# Editing a minibinder against a LUD domain-containing protein

The target, a LUD domain-containing protein from Alphaproteobacteria: MSDARAAIFAAIRAANGPEGDAAGIAAEAQALLEGIDARRPGFTGQSNLDRFIEKATSERVTATVAQVQSLSDVPGAVTAYLEAKSLPRRVAMQPRAVLAGLGWDGFKIHHSPEANEPVAVSIADLAVAETGSVVFRSAADAPVLMNFLPLHHLVVVETGKIRRHLEDVFAEFGADQATQPRNLSIVTGTSGTADIEAKNVRGAHGPRFMHLILVG

The starting minibinder: MEWRYGEDNIKVRAEQIGDKWLLTVTREVDGEEYTVTLLFKGDEEEALRRAAAVVAAFKTNRFPLPLEAL

Predicted structure:
């Protein structure tokens, strides 16, 4: 972030109040729109994959990472994670054919996650290097809640699907009206359900885990 | 904390839950509602930047596209 942008952002925040929040969003959105034709600053000398890993494992995001060569290696990586955490081979799974077709021998799999679901396995539609985020489009039988309910969220990320900036995700999903999703979920780091369900009771935090299985 | 934004049929709802932000950004196009939900750990500056990015994307019709734009 440039020094000039940081100064503008700080001035907007200093004016914060109900109207300040609205004015802040409008000003930042306008600044982004004015810079659309300019090439966005990239990560100098750093691939999307390397930046994604750096951000996802950062103190602010706190995800963990495993890397495998192909989708067929994913069940083994899930097994390794569960064994390391002393968790049984019982998972909620995103009902995607690409996941269902893998070798899940010995797993008890279901597709209806509940609050405080111990483990869920998903495959991201895209990921964002700049923020260390994973992106999901909604599915009919796997509501947005799959991304927010589990205590351990294991997310498969194909490395060819890592985009540089958040705006690149929107451009990609908006390019084809026939496949344009009604809902996108963008999750950065821990996605445990306790924080969301307890938002009006108390702010207590328990352990929450996101584990990224990078393929490719 | 909670803040709101509404302009050009775009609505932002931002809610801080502990050290996390839940942002819900919706746009109505031709009677249909399109939603982007973001969940992340960060400060208010990060939340503002991410909300603004979604608003900017909607304003440029990068997501969602109107049916008649094609």
């Amino acid at each position: 972030m440039s020094d000039a942008r940081a100064a503008i952002f700080a001035a907007i925040r200093a004016a914060n109040g109900p109207e300040g929040d609205a004015a802040g969003i409008a000003a930042e959105a306008q600044a982004l729109l004015e810079g659309i034709d300019a090439r966005r600053p990239g990560f100098t000398g750093q691939s999307n994959l390397d930046r994604f890993i750096e951000k996802a494992t950062s103190e602010r995001v706190t995800a963990t990472v495993a890397q495998v060569q192909s989708l067929s290696d994913v069940p083994g990586a899930v097994t390794a994670y569960l064994e390391a955490k002393s968790l049984p081979r019982r998972v909620a799974m995103q009902p995607r054919a690409v996941l269902a077709g893998l070798g899940w021998d010995g797993f008890k799999i279901h597709h209806s996650p509940e609050a405080n679901e111990p483990v869920a396995v998903s495959i991201a539609d895209l990921a964002v290097a700049e923020t260390g985020s994973v992106v999901f489009r909604s599915a009919a039988d796997a509501p947005v809640l799959m991304n927010f309910l589990p205590l351990h969220h294991l997310v498969v990320v194909e490395t060819g699907k890592i985009r540089r900036h958040l705006e690149d995700v929107f451009a990609e999903f908006g390019a084809d009206q026939a496949t344009q999703p009604r809902n996108l979920s963008i999750v950065t780091g821990t996605s445990g359900t306790a924080d969301i369900e307890a938002k009006n009771v108390r702010g207590a935090h328990g352990p929450r885990f996101m584990h990224l299985i990078l393929v490719g | 904390m909670e803040w709101r934004y509404g302009e050009d049929n775009i609505k932002v709802r931002a809610e801080q839950i502990g050290d996390k932000w839940l942002l819900t950004v919706t746009r109505e196009v031709d009677g249909e509602e399109y939603t982007v939900t973001l969940l992340f750990k960060g400060d208010e500056e990060e939340a503002l930047r991410r909300a603004a990015a979604v608003v900017a994307a909607f304003k440029t019709n990068r997501f969602p596209l109107p049916l008649e734009a094609l």

Every structure here is computed, as is every judgment that binding rises, falls or holds; nothing is measured.

## Trial 1: I17->V and R50->I

What are these edits predicted to do to the strength of the complex?

Result: They weaken it. In the starting design, binder I17 rests on target I196, while binder R50 lies against target T131 and hydrogen-bonds to T188. Isoleucine cannot make that bond, which may matter, but the variant has no reliable pose to inspect.

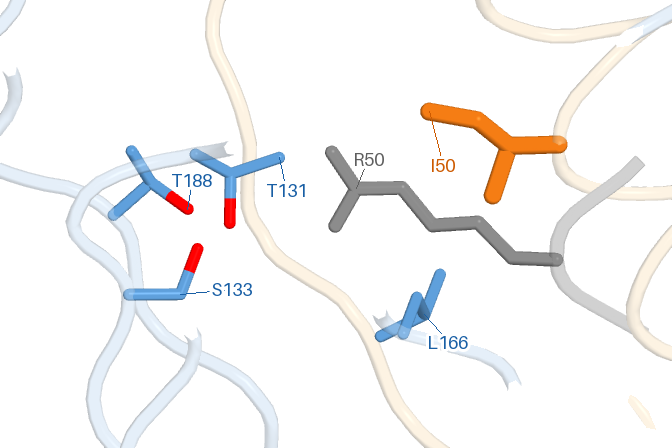
R50->I near target T131 and T188, with the old side chain gray, the new one orange and target residues blue. Dashes in these pictures mark polar contacts in a single prediction; the discussion ignores those that don't recur across predictions.

## Trial 2: Y5->Q and L38->P

Is this variant predicted to bind more strongly than the running best?

Result: No, far more weakly. Binder Y5 has no consistent target contact, but binder L38 meets target I186 from strand 4, which pairs with a target strand. Proline lacks a backbone NH and distorts strands, so it plausibly disrupts the pairing, although the variant cannot be placed with confidence.

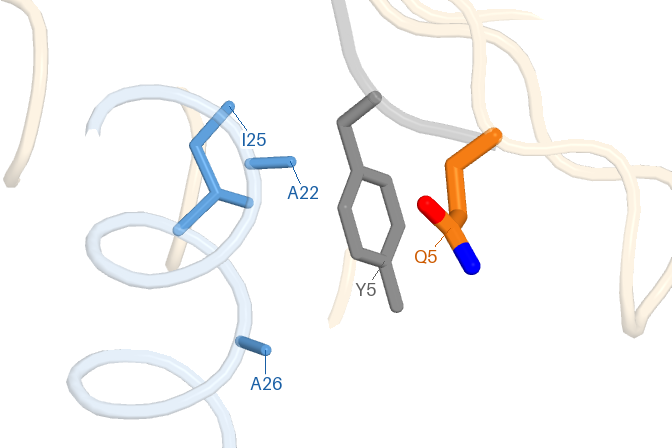
Y5->Q near target A22, I25 and A26, with the variant laid onto the earlier pose.

## Trial 3: E33->L and V36->M

Do these edits leave predicted binding unchanged?

Result: No, it drops sharply. Binder E33 only grazes target R182, whereas binder V36 nestles against target F170 and L184. Methionine is longer and less strand-favoring than valine and may fit poorly, but no dependable pose emerges to check this.

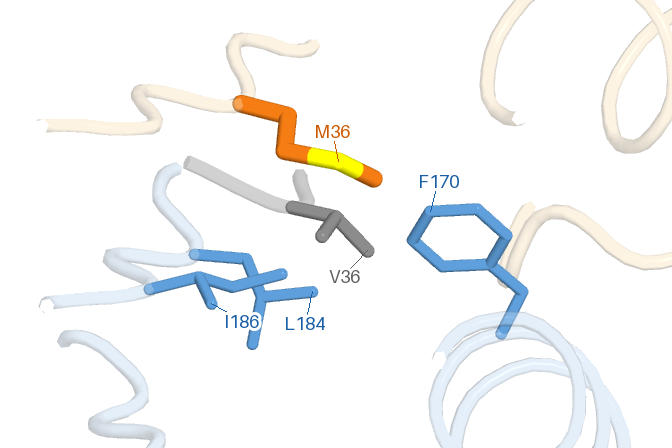
V36->M beside target F170, L184 and I186.

## Trial 4: F63->M and L67->Y

Is this variant expected to outperform the running best at binding?

Result: No, it underperforms. Binder L67 has no stable contact, while the ring of binder F63 sits among target F170, F173, G174, P181 and L184. A flexible methionine may fill that hydrophobic patch less well, though the variant's pose is uncertain.

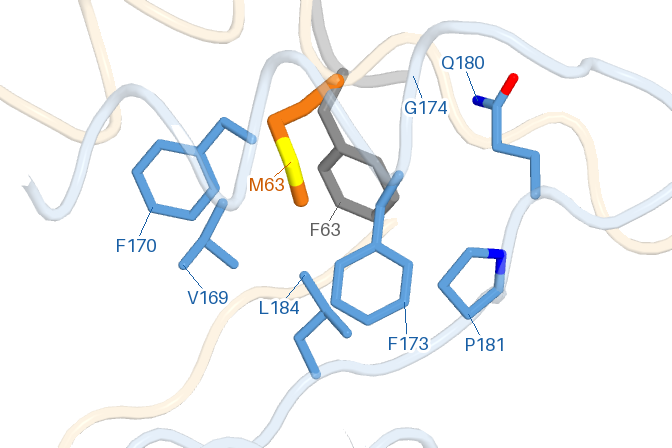
F63->M near target F170, F173, P181 and L184, with the variant laid onto the earlier pose.

## Trial 5: R27->K and E32->S

What do these edits do to the modelled strength of the complex?

Result: They strengthen it, and this becomes the running best. Binder position 27 makes no lasting contact either way, and binder position 32 trades a salt bridge with target R182 for a hydrogen bond. The binder shifts, bringing its R49 against target I36. These contacts do not clearly explain the gain.

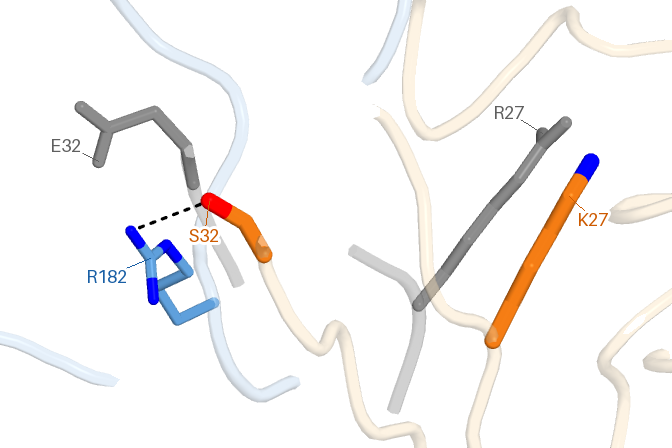
E32->S and R27->K, with target R182.

## Trial 6: T37->N and R49->L

Is this variant a stronger predicted binder than the running best?

Result: No, weaker. Binder N37 keeps the backbone bonds to target L184 and I186 and adds hydrogen bonds to N183 and S185. But as the pose moves, binder L49 gives up arginine's contact with target I36 and merely brushes L32. That loss, or asparagine's poorer fit to a strand, may outweigh the added bonds.

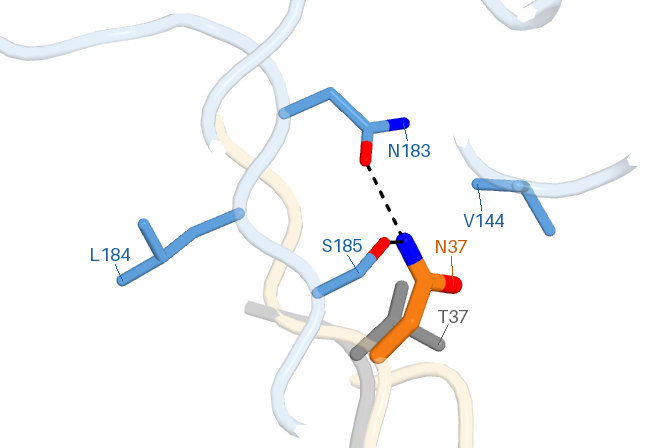
T37->N beside target N183, L184 and S185.

## Trial 7: K20->Q and R62->L

Does computed binding stay the same with these edits?

Result: No, it goes up, and both edits are carried forward. Binder K20 lies against target T190, S191 and I196; Q20 keeps S191 and hydrogen-bonds to the G206 backbone. Binder R62 hardly reaches target F170, whereas L62 settles onto it, a natural match of leucine and ring. The shifted binder also forms a salt bridge from its E15 to target R202. Either edit could be responsible.

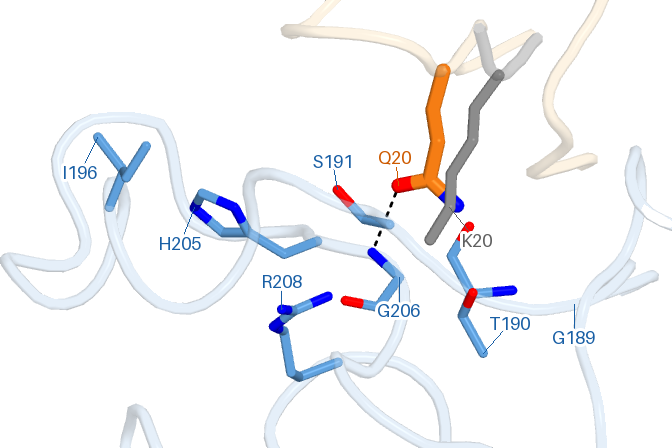
K20->Q near target T190, S191, I196 and G206.

## Trial 8: L38->K and R49->W

Does this variant outperform the running best in predicted binding?

Result: No, it falls far short and has no trustworthy pose. Binder R49 now only skims target L32, while binder L38 still meets target I186. Lysine puts a charge at that hydrophobic contact. Together with trial 2, this suggests leucine matters there, although the bulky tryptophan could also contribute.

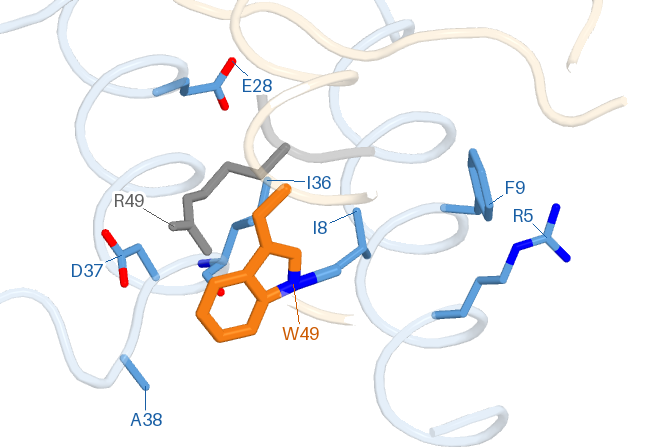
R49->W near target R5, I8, F9 and I36.

## Trial 9: A53->L and A56->R

What are these edits expected to do to the strength of the complex?

Result: They strengthen it, giving a new running best. Both sit in the binder's helix. A53 scarcely reaches the target, but L53 extends to target L33, I36 and E167. Binder A56 touches target A29 and L33; R56 keeps L33 and forms salt bridges with D37 and E167. Fuller packing and matched charges probably outweigh binder F63's loss of target F173 and G174 in the shifted pose.

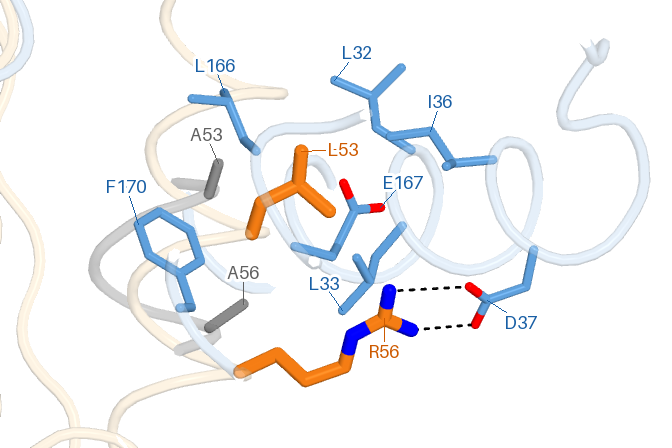
A53->L and A56->R among target L33, I36, D37 and E167.

## Trial 10: N61->K and A69->P

Is this variant modelled as a stronger binder than the running best?

Result: No, weaker. Binder N61 lightly touches target F170, A171, G174 and Q177, and K61 grazes only G174. Binder position 69 has no persistent contact in either form. Elsewhere, binder W3 and E44 lose target R13. The edited loop positions offer little explanation.

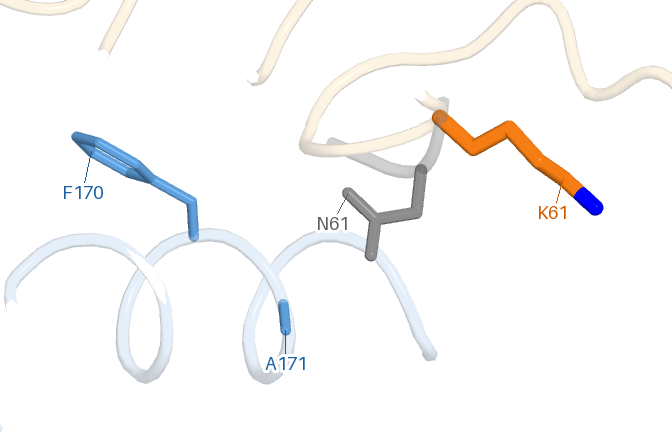
N61->K near target F170 and A171.

## Trial 11: E33->K and L48->M

Is binding predicted to be unchanged by these edits?

Result: No, it goes down. Binder position 33 remains at the fringe of target R182, now with a matching positive charge. At binder position 48, leucine meets target E28, A29 and L32, while methionine meets R5 and I8. Binder R49 also ends up near target R39. Repulsion between like charges may contribute.

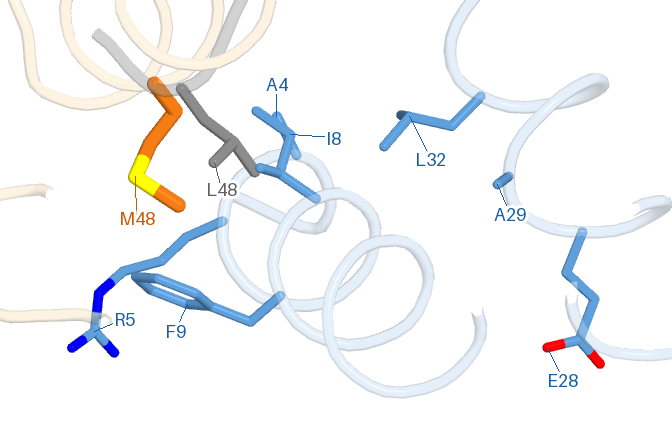
L48->M near target R5, I8, E28, A29 and L32.

## Trial 12: I17->G and T35->W

Is this variant predicted to outperform the running best at binding?

Result: No, they perform about alike, and the running best stays. Binder position 17 makes only glancing contacts before and after. Binder W35 preserves the backbone bonds to target R182 and L184 and adds packing on R182 and N183. Backbone pairing seems to matter more here than the side chain, though the edits could offset each other.

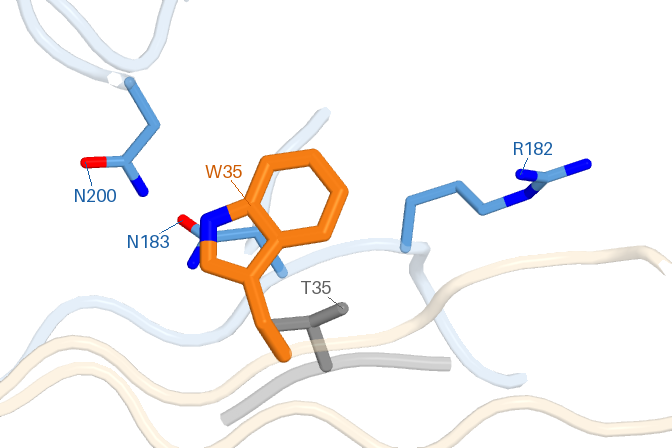
T35->W beside target R182, N183 and N200.

## Trial 13: R13->A and R56->Y

What do these edits do to the computed strength of the complex?

Result: They weaken it greatly. Binder A13 removes both a like-charge encounter and packing with target R202. Binder Y56 lies against target A29 and L33 in a shifted pose, without arginine's salt bridges to D37 and E167. Losing those is a likely cause, consistent with trial 9, though it is not tested alone.

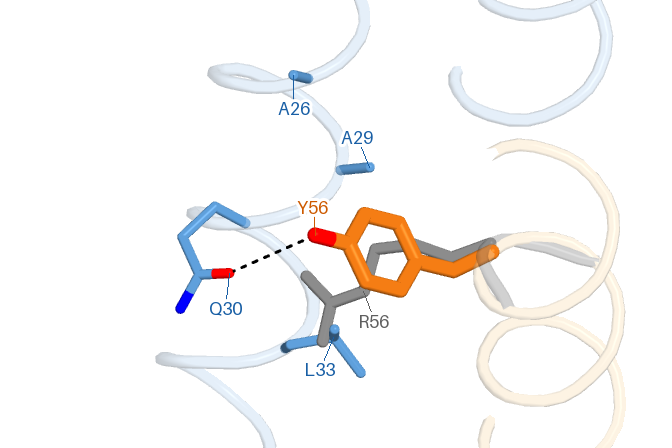
R56->Y near target A29 and L33, with the old binder laid onto the new pose.

## Trial 14: Q20->R and L53->F

Is this variant expected to be a stronger binder than the running best?

Result: No, much weaker. Binder Q20 hydrogen-bonds to the backbone of target T190 and G206, while R20 bonds to G189 instead. Binder F53 leaves target L33 and I36 for L166 and F170, keeping E167, and the pose changes. Position 20 may prefer a neutral amide to lysine or arginine, and the ring may be too bulky for position 53.

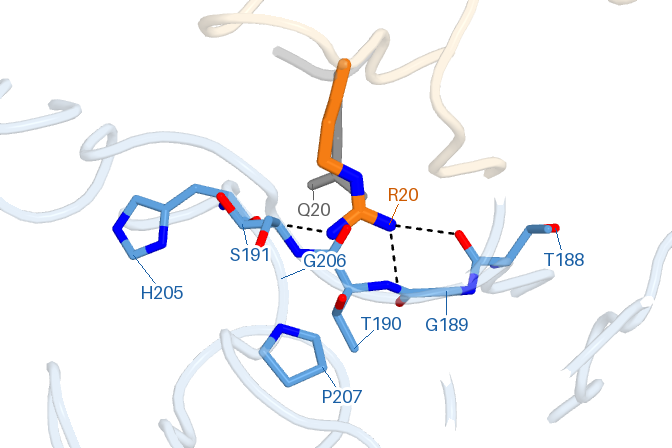
Q20->R near target G189, T190, S191 and G206, with the old binder laid onto the new pose.

## Trial 15: S32->E and L65->G

Do these edits leave modelled binding where it is?

Result: No, it rises, and this becomes the running best. Binder E32 restores the salt bridge to target R182 in place of serine's hydrogen bond. Binder L65 has no steady partner, but G65 makes a backbone hydrogen bond to target Q180, perhaps because glycine lets the loop bend closer. The pose shifts too. Since the opposite edit at position 32 accompanies a gain in trial 5, glutamate cannot simply take the credit.

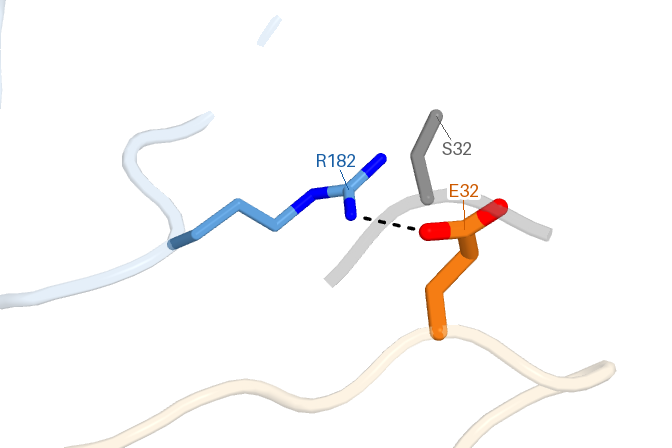
S32->E beside target R182.

## Trial 16: G42->A and P66->L

Does this variant outperform the running best in computed binding?

Result: No, it underperforms badly. Binder position 42 grazes target R60 either way. Binder P66 skims target G174, D176, Q177 and Q180, whereas L66 has no settled contact. The binder moves, and its V36 loses target F170. Glycine and proline may set loop shapes that the wider interface depends on.

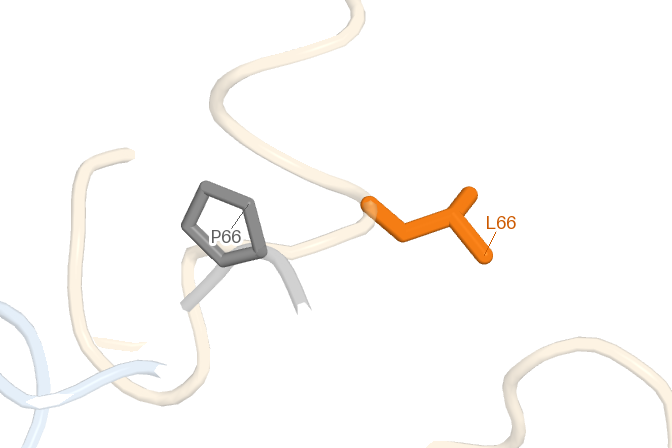
P66->L, with the old binder laid onto the new pose and no target residue close enough to draw.

## What this target wants from a binder

The best design overall comes from trial 15 and is predicted to bind far better than the start, with a confidently modelled interface. It carries K20->Q, R27->K, A53->L, A56->R, R62->L and L65->G, with position 32 back at glutamate.

Its sequence: MEWRYGEDNIKVRAEQIGDQWLLTVTKEVDGEEYTVTLLFKGDEEEALRRAALVVRAFKTNLFPGPLEAL

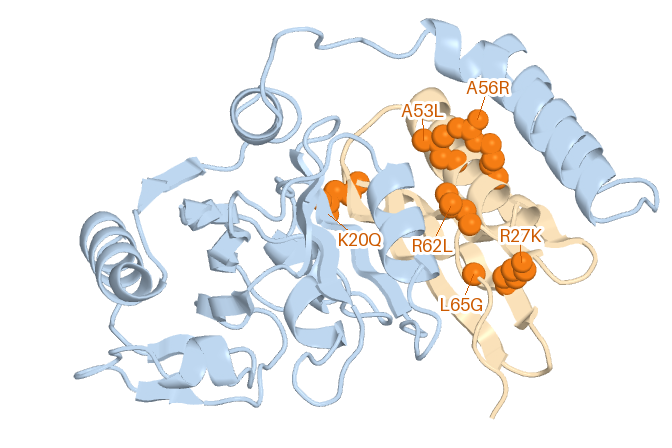
The final complex, with the target pale blue, the binder pale orange and side chains that differ from the start as orange spheres.

The predictions favor an intact binder strand whose positions 35, 37 and 39 pair through the backbone with target R182, L184, I186 and T188. They favor hydrophobic side chains alongside it: binder L38 on target I186, and binder V36, L62 and F63 around target F170.

In the binder's helix, they favor R50 bonded to target T188, a medium-sized aliphatic residue at 53, and arginine at 56 facing target D37 and E167. At the edges, they favor glutamine at binder 20 for the target's backbone, glutamate or serine at binder 32 for target R182, and glycine at binder 65 near target Q180.

They argue against proline or lysine at binder 38, aromatic rings at 53 and 56, and replacing the loop residues G42 and P66. Because every trial pairs edits, each single-position preference remains an inference.